# Side chains at the interface: a minibinder for ribosomal protein uL10

Our target is bacterial uL10, a protein of the large ribosomal subunit. The site is a mostly helical surface, with some strand and loop, where a stretch of hydrophobic side chains is bordered by charged ones.

The target sequence, which may cover just one domain, is: MSEYVTRVNESKKEAVARLKEMFSETQDFFFADYRGMSVDQITQLRRKLRENNAEFRVVKNRYAKIALQQLEKPDVSEYLVGPTAMALSMGDSSAVAKEIYALTKDWSLEVKGGIVDGNVFDSAQVEAFSKLPGRMELLAMLMGTMNAPVQNFVYALNAVPTKLVRTLQAVADQKAAQ

The starting design, a minibinder of 72 residues, is: HEHEGESEEERLRRFVKEILRGIYEARPPKVIAIIVEEKRREGGVSEKELAIIAELAQFFMSKLAKELIDQV

Predicted starting complex, target first:
């Protein structure tokens, strides 16, 4: 009895630890109900998500809940009810959301919500996020707005070398290209 | 004054950071307006959705601006 319970507890700890490792490397999370999807549809979904630097995982809700809590992520217990799949985004999360929503038109895939930049998003917010320019495009727009005023102000003060301004521009250009 | 004891470069970096914060506080409505108008022109987006898009754009631009300022 005690030895059996100890082995079961260790197996649960290992499963939670594996999820924690995976979730710690994840930038943003999307939660979906995948009931009614065929094996071919699930395989195609995985491929499309991988093309966008994301992983598709079906998880045990209790283990996922524990792993997210231990990583101090926001409470998403309401999304972890019933059969749940997770899209684990490692990169451009708006592109991941866009792919998921494109597939909901033809497949029985329903987005429950997500965790984006440390905040709980409901399904409407995830859909709006899927229509937003990506983070690199937003950064490029922001940098484009800031460059001329920064340069003009710096030149007027005659205190900051042109090299510093060019360095800021180069960092912004490099981040936009990524 | 309050910044005595700083090196010239430290003072310039702080000054640039203050300028960037001021610009970002003044500029987001313009960038948000561009995004919202592009999505309105594309069609298929309700006014309720556009409001959420504007809110998210504000949120993400605030985060990105902070990251940029921290890199200076």
């Amino acid at each position: 009895m005690s030895e059996y319970v100890t082995r079961v507890n260790e197996s649960k700890k290992e499963a939670v630890a594996r999820l924690k490792e995976m979730f710690s490397e994840t930038q943003d999370f999307f939660f979906a109900d995948y009931r009614g999807m065929s094996v071919d549809q699930i395989t195609q979904l995985r491929r499309k998500l991988r093309e966008n630097n994301a992983e598709f995982r079906v998880v045990k809700n209790r283990y996922a809940k524990i792993a997210l809590q231990q990583l101090e992520k926001p409470d998403v217990s309401e999304y972890l009810v019933g059969p749940t799949a997770m899209a684990l985004s490692m990169g451009d999360s708006s592109a991941v959301a866009k792919e998921i929503y494109a597939l909901t038109k033809d497949w029985s895939l329903e987005v429950k919500g997500g965790i984006v930049d440390g905040n709980v998003f409901d399904s409407a917010q995830v859909e709006a996020f899927s229509k937003l320019p990506g983070r690199m495009e937003l950064l490029a727009m922001l940098m484009g707005t800031m460059n001329a005023p920064v340069q003009n102000f710096v030149y007027a003060l005659n205190a900051v070398p042109t090299k510093l301004v060019r360095t800021l521009q180069a960092v912004a250009d490099q981040k936009a290209a990524q | 004054h309050e910044h005595e004891g700083e090196s010239e470069e430290e003072r310039l970096r702080r000054f640039v950071k203050e300028i960037l914060r001021g610009i970002y506080e003044a500029r987001p409505p313009k960038v948000i307006a561009i995004i919202v108008e592009e999505k309105r022109r594309e069609g298929g987006v309700s006014e309720k959705e556009l409001a959420i898009i504007a809110e998210l754009a504000q949120f993400f631009m605030s985060k990105l601006a902070k990251e940029l300022i921290d890199q200076v």

The binder's first helix lies against target residues such as M141, M146 and F153. Its second helix covers target F121, A128, F129 and several leucines, with the target's D117 and K131 as polar partners. All the structures and binding effects we discuss are computed, and none has been checked by experiment. Each variant is made from the running best and compared with it.

## L64E

With L64E, predicted affinity is far lower. In the starting design, L64 on the binder's second helix rests against target L138 and L139. The glutamate variant has no reliable placement on the target, so we cannot read its contacts. The likely problem is that a carboxylate beside two leucines gives up water and gets no polar partner in return.

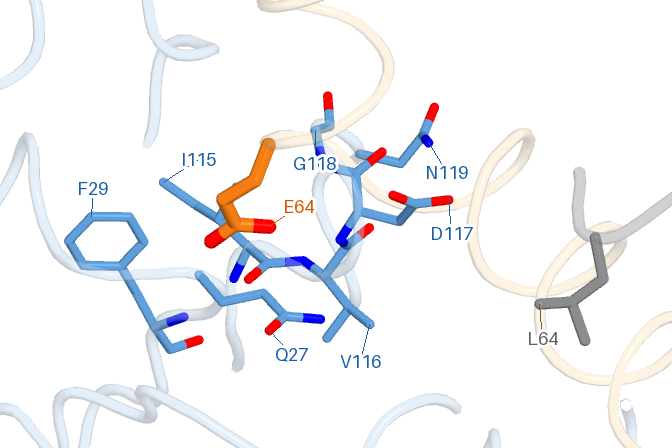
L64E is overlaid on the earlier pose near target V116, D117 and N119, with the old side chain gray, the new one orange and target residues blue. In every panel, a dashed line is a polar contact in that particular model; the text goes by what most predictions agree on, which may be fewer bonds.

## I19S, L20D and L56M

Together, I19S, L20D and L56M rank worse. On the binder's first helix, I19 meets target F153, while L20 has no consistent partner. On the second, L56 sits against target F121, A128 and F129. After the mutations, the binding geometry is uncertain. Two hydrophobic residues turn polar and a leucine becomes a more flexible methionine, and we cannot say which matters most.

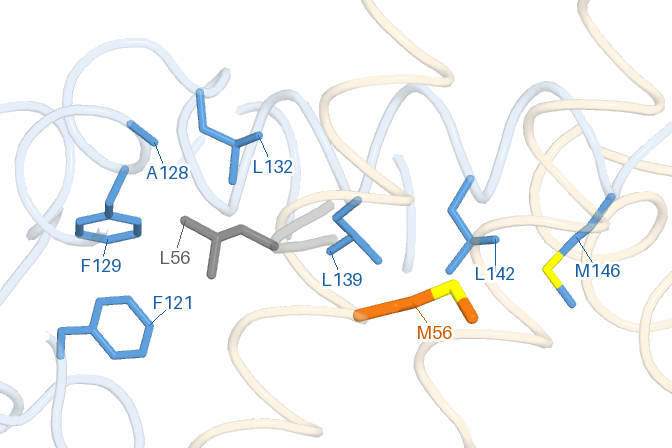
L56M is superimposed on the earlier pose, among target F121, A128, F129 and L132.

## E49N

Computed binding goes down sharply with E49N. Binder E49, on the second helix, forms a salt bridge with target K131, although it also lies near the like charge of target E127. Neutral asparagine would remove both attraction and repulsion, and the variant finds no convincing pose. Perhaps the attraction matters more, or perhaps asparagine's poor fit to helices is the trouble.

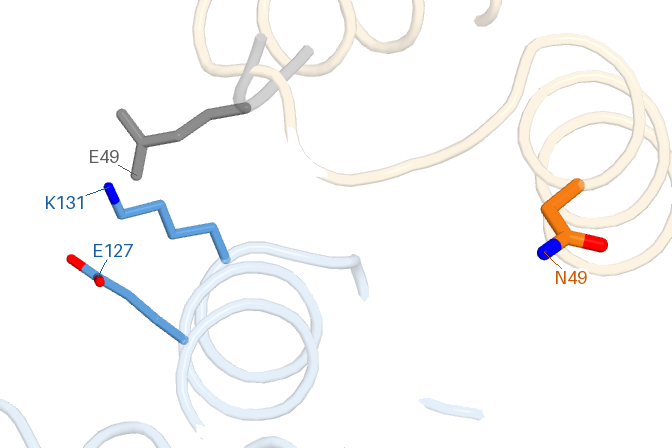
E49N is laid onto the earlier pose beside target E127 and K131.

## F60V

F60V is expected to hurt badly. The ring of binder F60 reaches from the second helix into a hydrophobic cluster of target V116, F121, F129 and L132. With valine, the complex is no longer clearly defined. Valine is nonpolar too, but it is probably too short to fill that space.

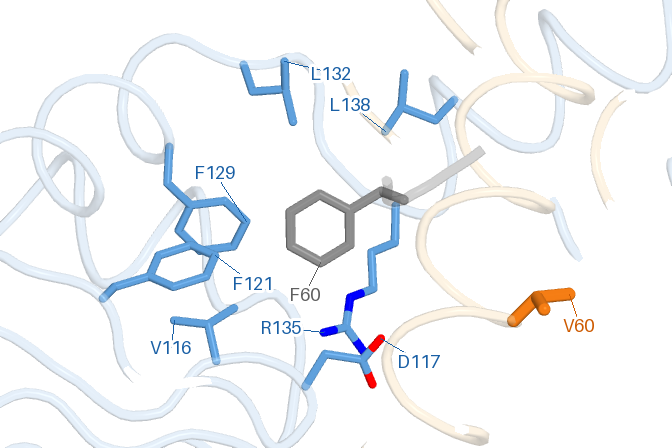
F60V appears on the earlier pose with target V116, F121, F129 and L132.

## K39Q, F60Y and L64E

The combination of K39Q, F60Y and L64E ranks far worse, so the starting design remains the running best. Binder K39, on the first helix, donates a hydrogen bond to the backbone of target K131, and we have seen the hydrophobic partners of the other two positions. The variant cannot be placed with confidence. Since L64E is very damaging alone, we learn little about the glutamine or tyrosine.

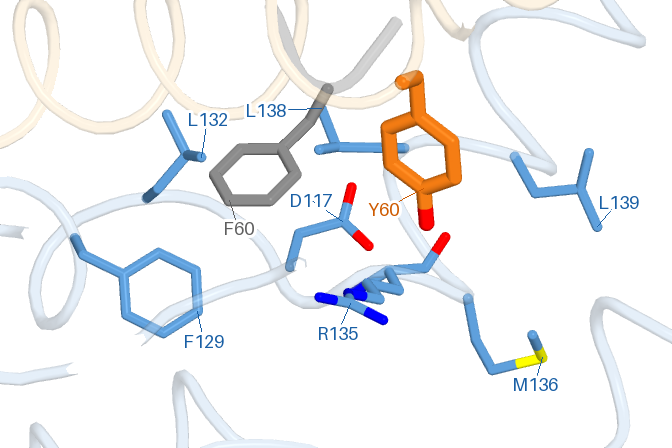
F60Y is overlaid on the earlier pose near target D117, F129, L132 and L138.

## M61L

M61L is predicted to improve binding, and we carry it forward. Methionine at this second-helix position only grazes target L138 and L142, whereas leucine settles against L138. Its compact, less flexible side chain plausibly makes that hydrophobic contact easier to hold. The gain comes even though binder V31 loses its contact with target T145.

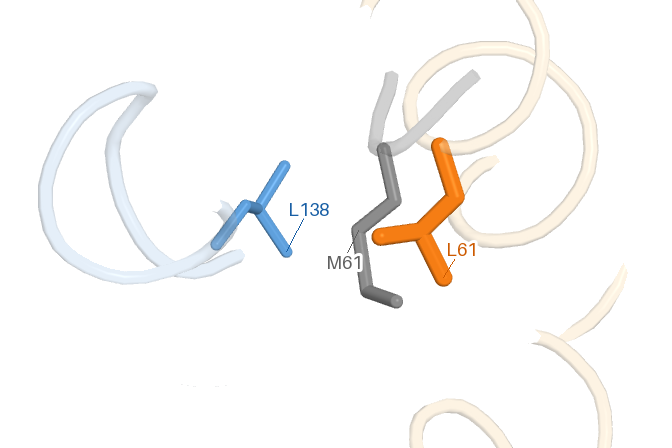
M61L is shown beside target L138.

## P28I

Predicted affinity is much higher with P28I, which joins M61L in the running best. The proline, in the binder's first helix, has no stable contact with the target, and isoleucine only brushes target L142. Farther away, binder L12 gains a contact with target L168.

So light a touch at the mutated position hardly explains so large a change. Proline lacks the backbone amide hydrogen that helical hydrogen bonding uses, so a reasonable inference is that replacing it lets the helix present its other side chains better.

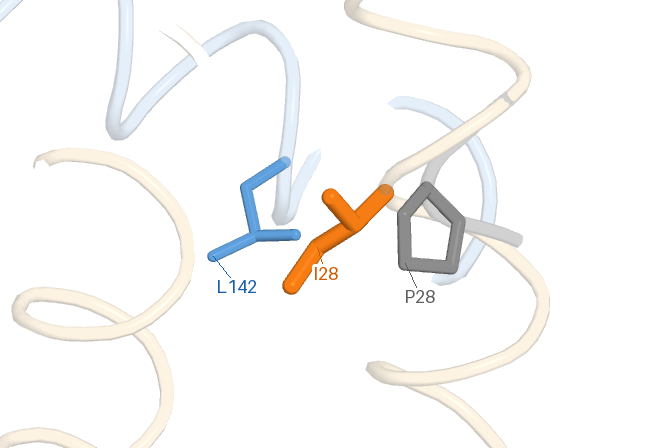
P28I is shown next to target L142.

## Y24F

Y24F leaves computed binding about the same and is not kept. In the running best, Y24 on the first helix lies against target L142 and M146. Phenylalanine keeps both partners, and binder V31 picks up target L142. The tyrosine hydroxyl appears to add little on this nonpolar patch.

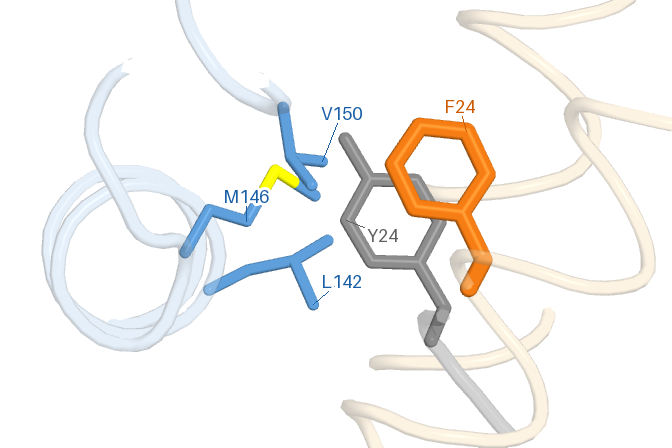
Y24F is shown with target L142, M146 and V150.

## I34K

The I34K variant ranks level with the running best, so isoleucine stays. Either residue at this first-helix position contacts target M141, presumably because lysine's hydrocarbon stem can substitute while its charge reaches water. The contact between binder L12 and target L168 disappears at no evident cost.

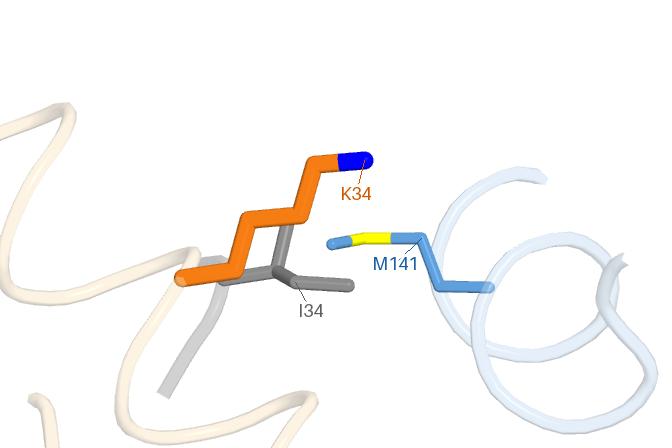
I34K is shown beside target M141.

## L61A

L61A is predicted to impair binding severely, and we keep leucine. Alanine still touches target L138, and binder V31 even gains target L142, so the contacts alone do not explain the drop. A methyl group may simply leave too much space unfilled. Of the three residues tried here, leucine seems to balance bulk and limited flexibility best.

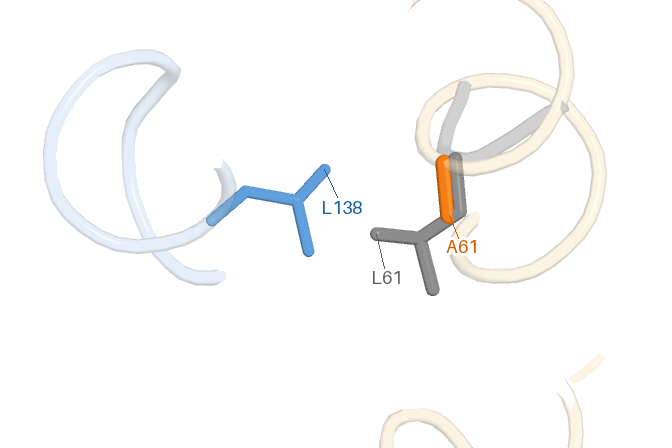
L61A is shown near target L138, with the old binder laid onto the new pose.

## Y24A, R27A and F59Y

Computed binding goes up with Y24A, R27A and F59Y, and all three enter the running best. On the binder's first helix, A24 keeps target M146 but lets go of L142. Binder R27 has a hydrogen bond to target T145 and lies against both T145 and M146, while A27 retains only the packing against T145.

On the second helix, Y59 preserves phenylalanine's contact with target D117 and adds hydrogen bonds to target D117 and N119, a natural role for a hydroxyl at a polar edge. Elsewhere, binder F15 gains target F153, and binder I23 gains target P149 and V150. The new hydrogen bonds may help, and the alanines may let the first helix sit closer, but we cannot divide the credit.

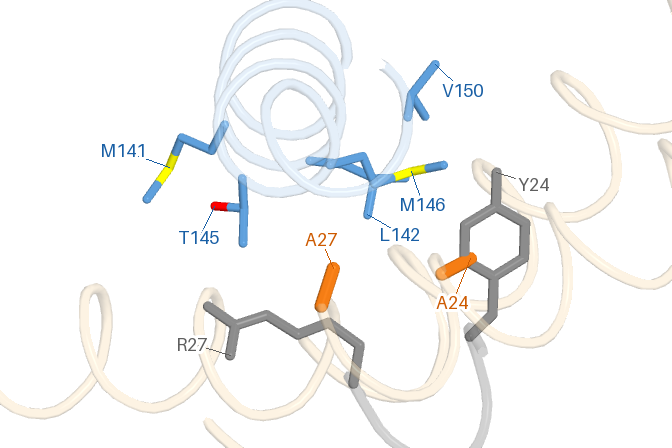
R27A and Y24A are shown with target M141, L142, T145, M146 and V150.

## K30L

Predicted affinity is essentially unchanged by K30L, which is not carried forward. Lysine and leucine both reach target T145 from the first helix, suggesting that this contact does not depend on a charge.

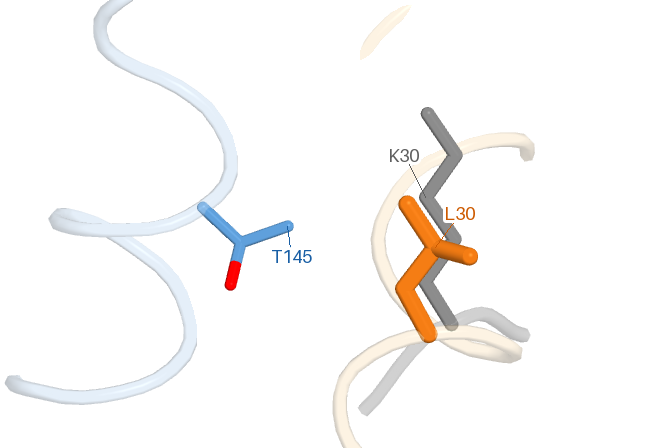
K30L is shown next to target T145.

## E8R

E8R makes no clear difference to the ranking, and glutamate remains. Neither side chain, early in the binder's first helix, holds a lasting contact with the target, which probably explains why reversing the charge is tolerated.

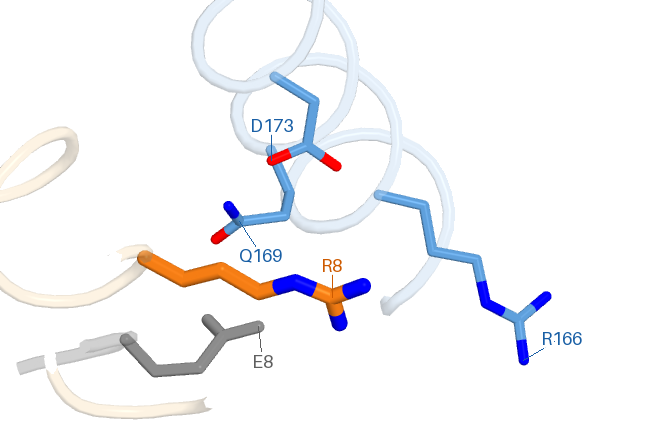
E8R is shown with target R166, Q169 and D173.

## I19V

I19V is expected neither to help nor to hurt, so the running best stands. Valine is one carbon smaller but still meets target F153, and binder V16 now touches that ring too. A smaller hydrophobic residue seems sufficient at this first-helix position.

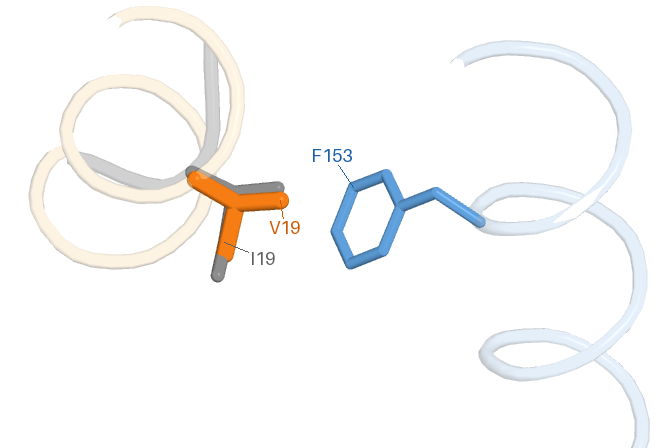
I19V is shown beside target F153.

## F60E

With F60E, predicted affinity is lower, and phenylalanine stays. Glutamate still lies against target F129 and L132, but it offers these nonpolar residues a charge in place of a ring. Binder Y59 also loses its hydrogen bond to target N119. Together with F60V, this suggests a need for both size and hydrophobicity. The two mutations are made in different backgrounds, so we cannot rank valine against glutamate.

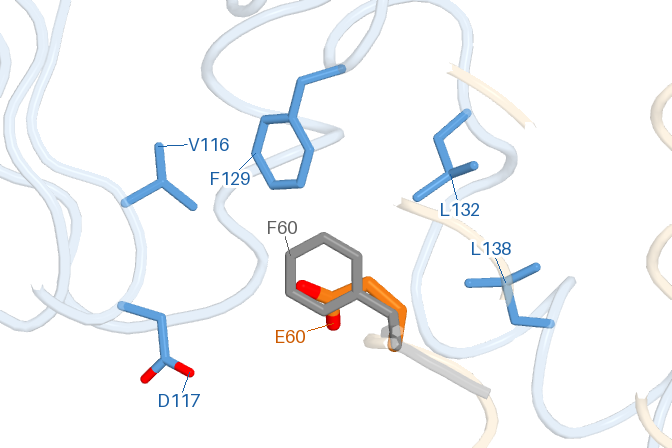
F60E is shown among target V116, D117, F129, L132 and L138.

## H1D

Computed binding holds steady with H1D, and the mutation is not retained. This is the binder's first residue, in a loop, where neither histidine nor aspartate engages the target in any consistent way.

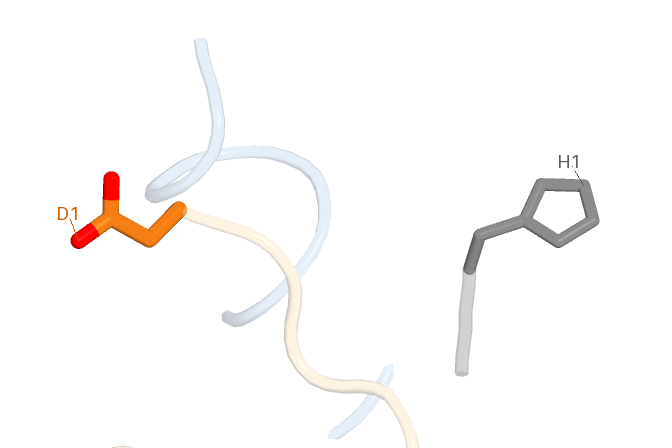
H1D is shown with the old binder laid onto the new pose and no target residue close enough to draw.

## E6R

The E6R variant ranks about the same as the running best and does not replace it. Both glutamate and arginine lack a regular target partner at this binder loop position, so the sign of the charge appears unimportant.

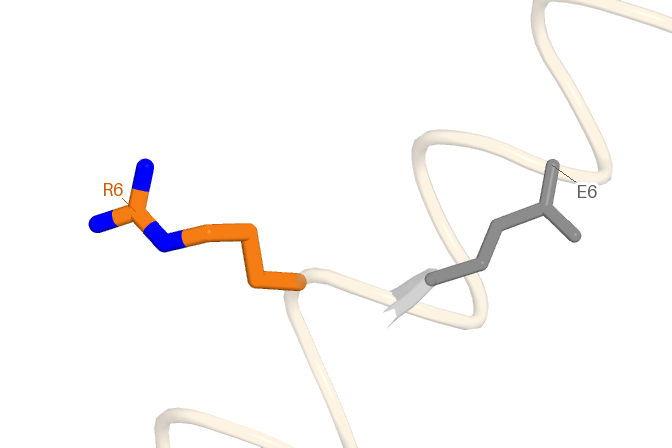
E6R is shown with the old binder overlaid on the new pose and no target residue within drawing range.

## M61L, P28I, Y24A, R27A and F59Y together

The best design overall carries these five mutations. It ranks far better than the start, and its interface is predicted with confidence.

Its sequence is: HEHEGESEEERLRRFVKEILRGIAEAAIPKVIAIIVEEKRREGGVSEKELAIIAELAQYFLSKLAKELIDQV

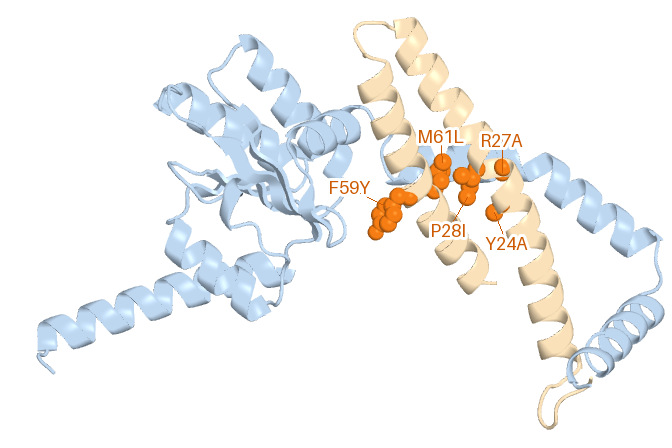
The whole final complex has the target in pale blue and the binder in pale orange, with side chains that differ from the start as orange spheres.

So what does this target want? The predictions favor a substantial hydrophobic face on the binder's second helix: L56 against target F121, A128 and F129, F60 against target F129 and L132, and L61 and L64 around target L138. Single mutations support a large nonpolar ring at binder position 60 and leucines at 61 and 64.

Around that face, they favor matched polar groups. Binder E49 pairs with target K131, K63 with target D117, and E67 with target R135, while binder Y59 forms hydrogen bonds with target D117 and N119. Of these binder residues, only E49 is tested alone.

On the first helix, they favor nonpolar residues, including I19, I23, V31 and I35, along the target's ridge from M141 to F153. Isoleucine is preferred to proline at binder position 28, and alanines fit at 24 and 27, at least alongside Y59. Binder positions 1, 6, 8, 30 and 34 tolerate the changes tried. What the predictions advise against is shrinking binder residues 60 or 61, putting a negative charge at 60 or 64, and trading the glutamate at 49 for asparagine.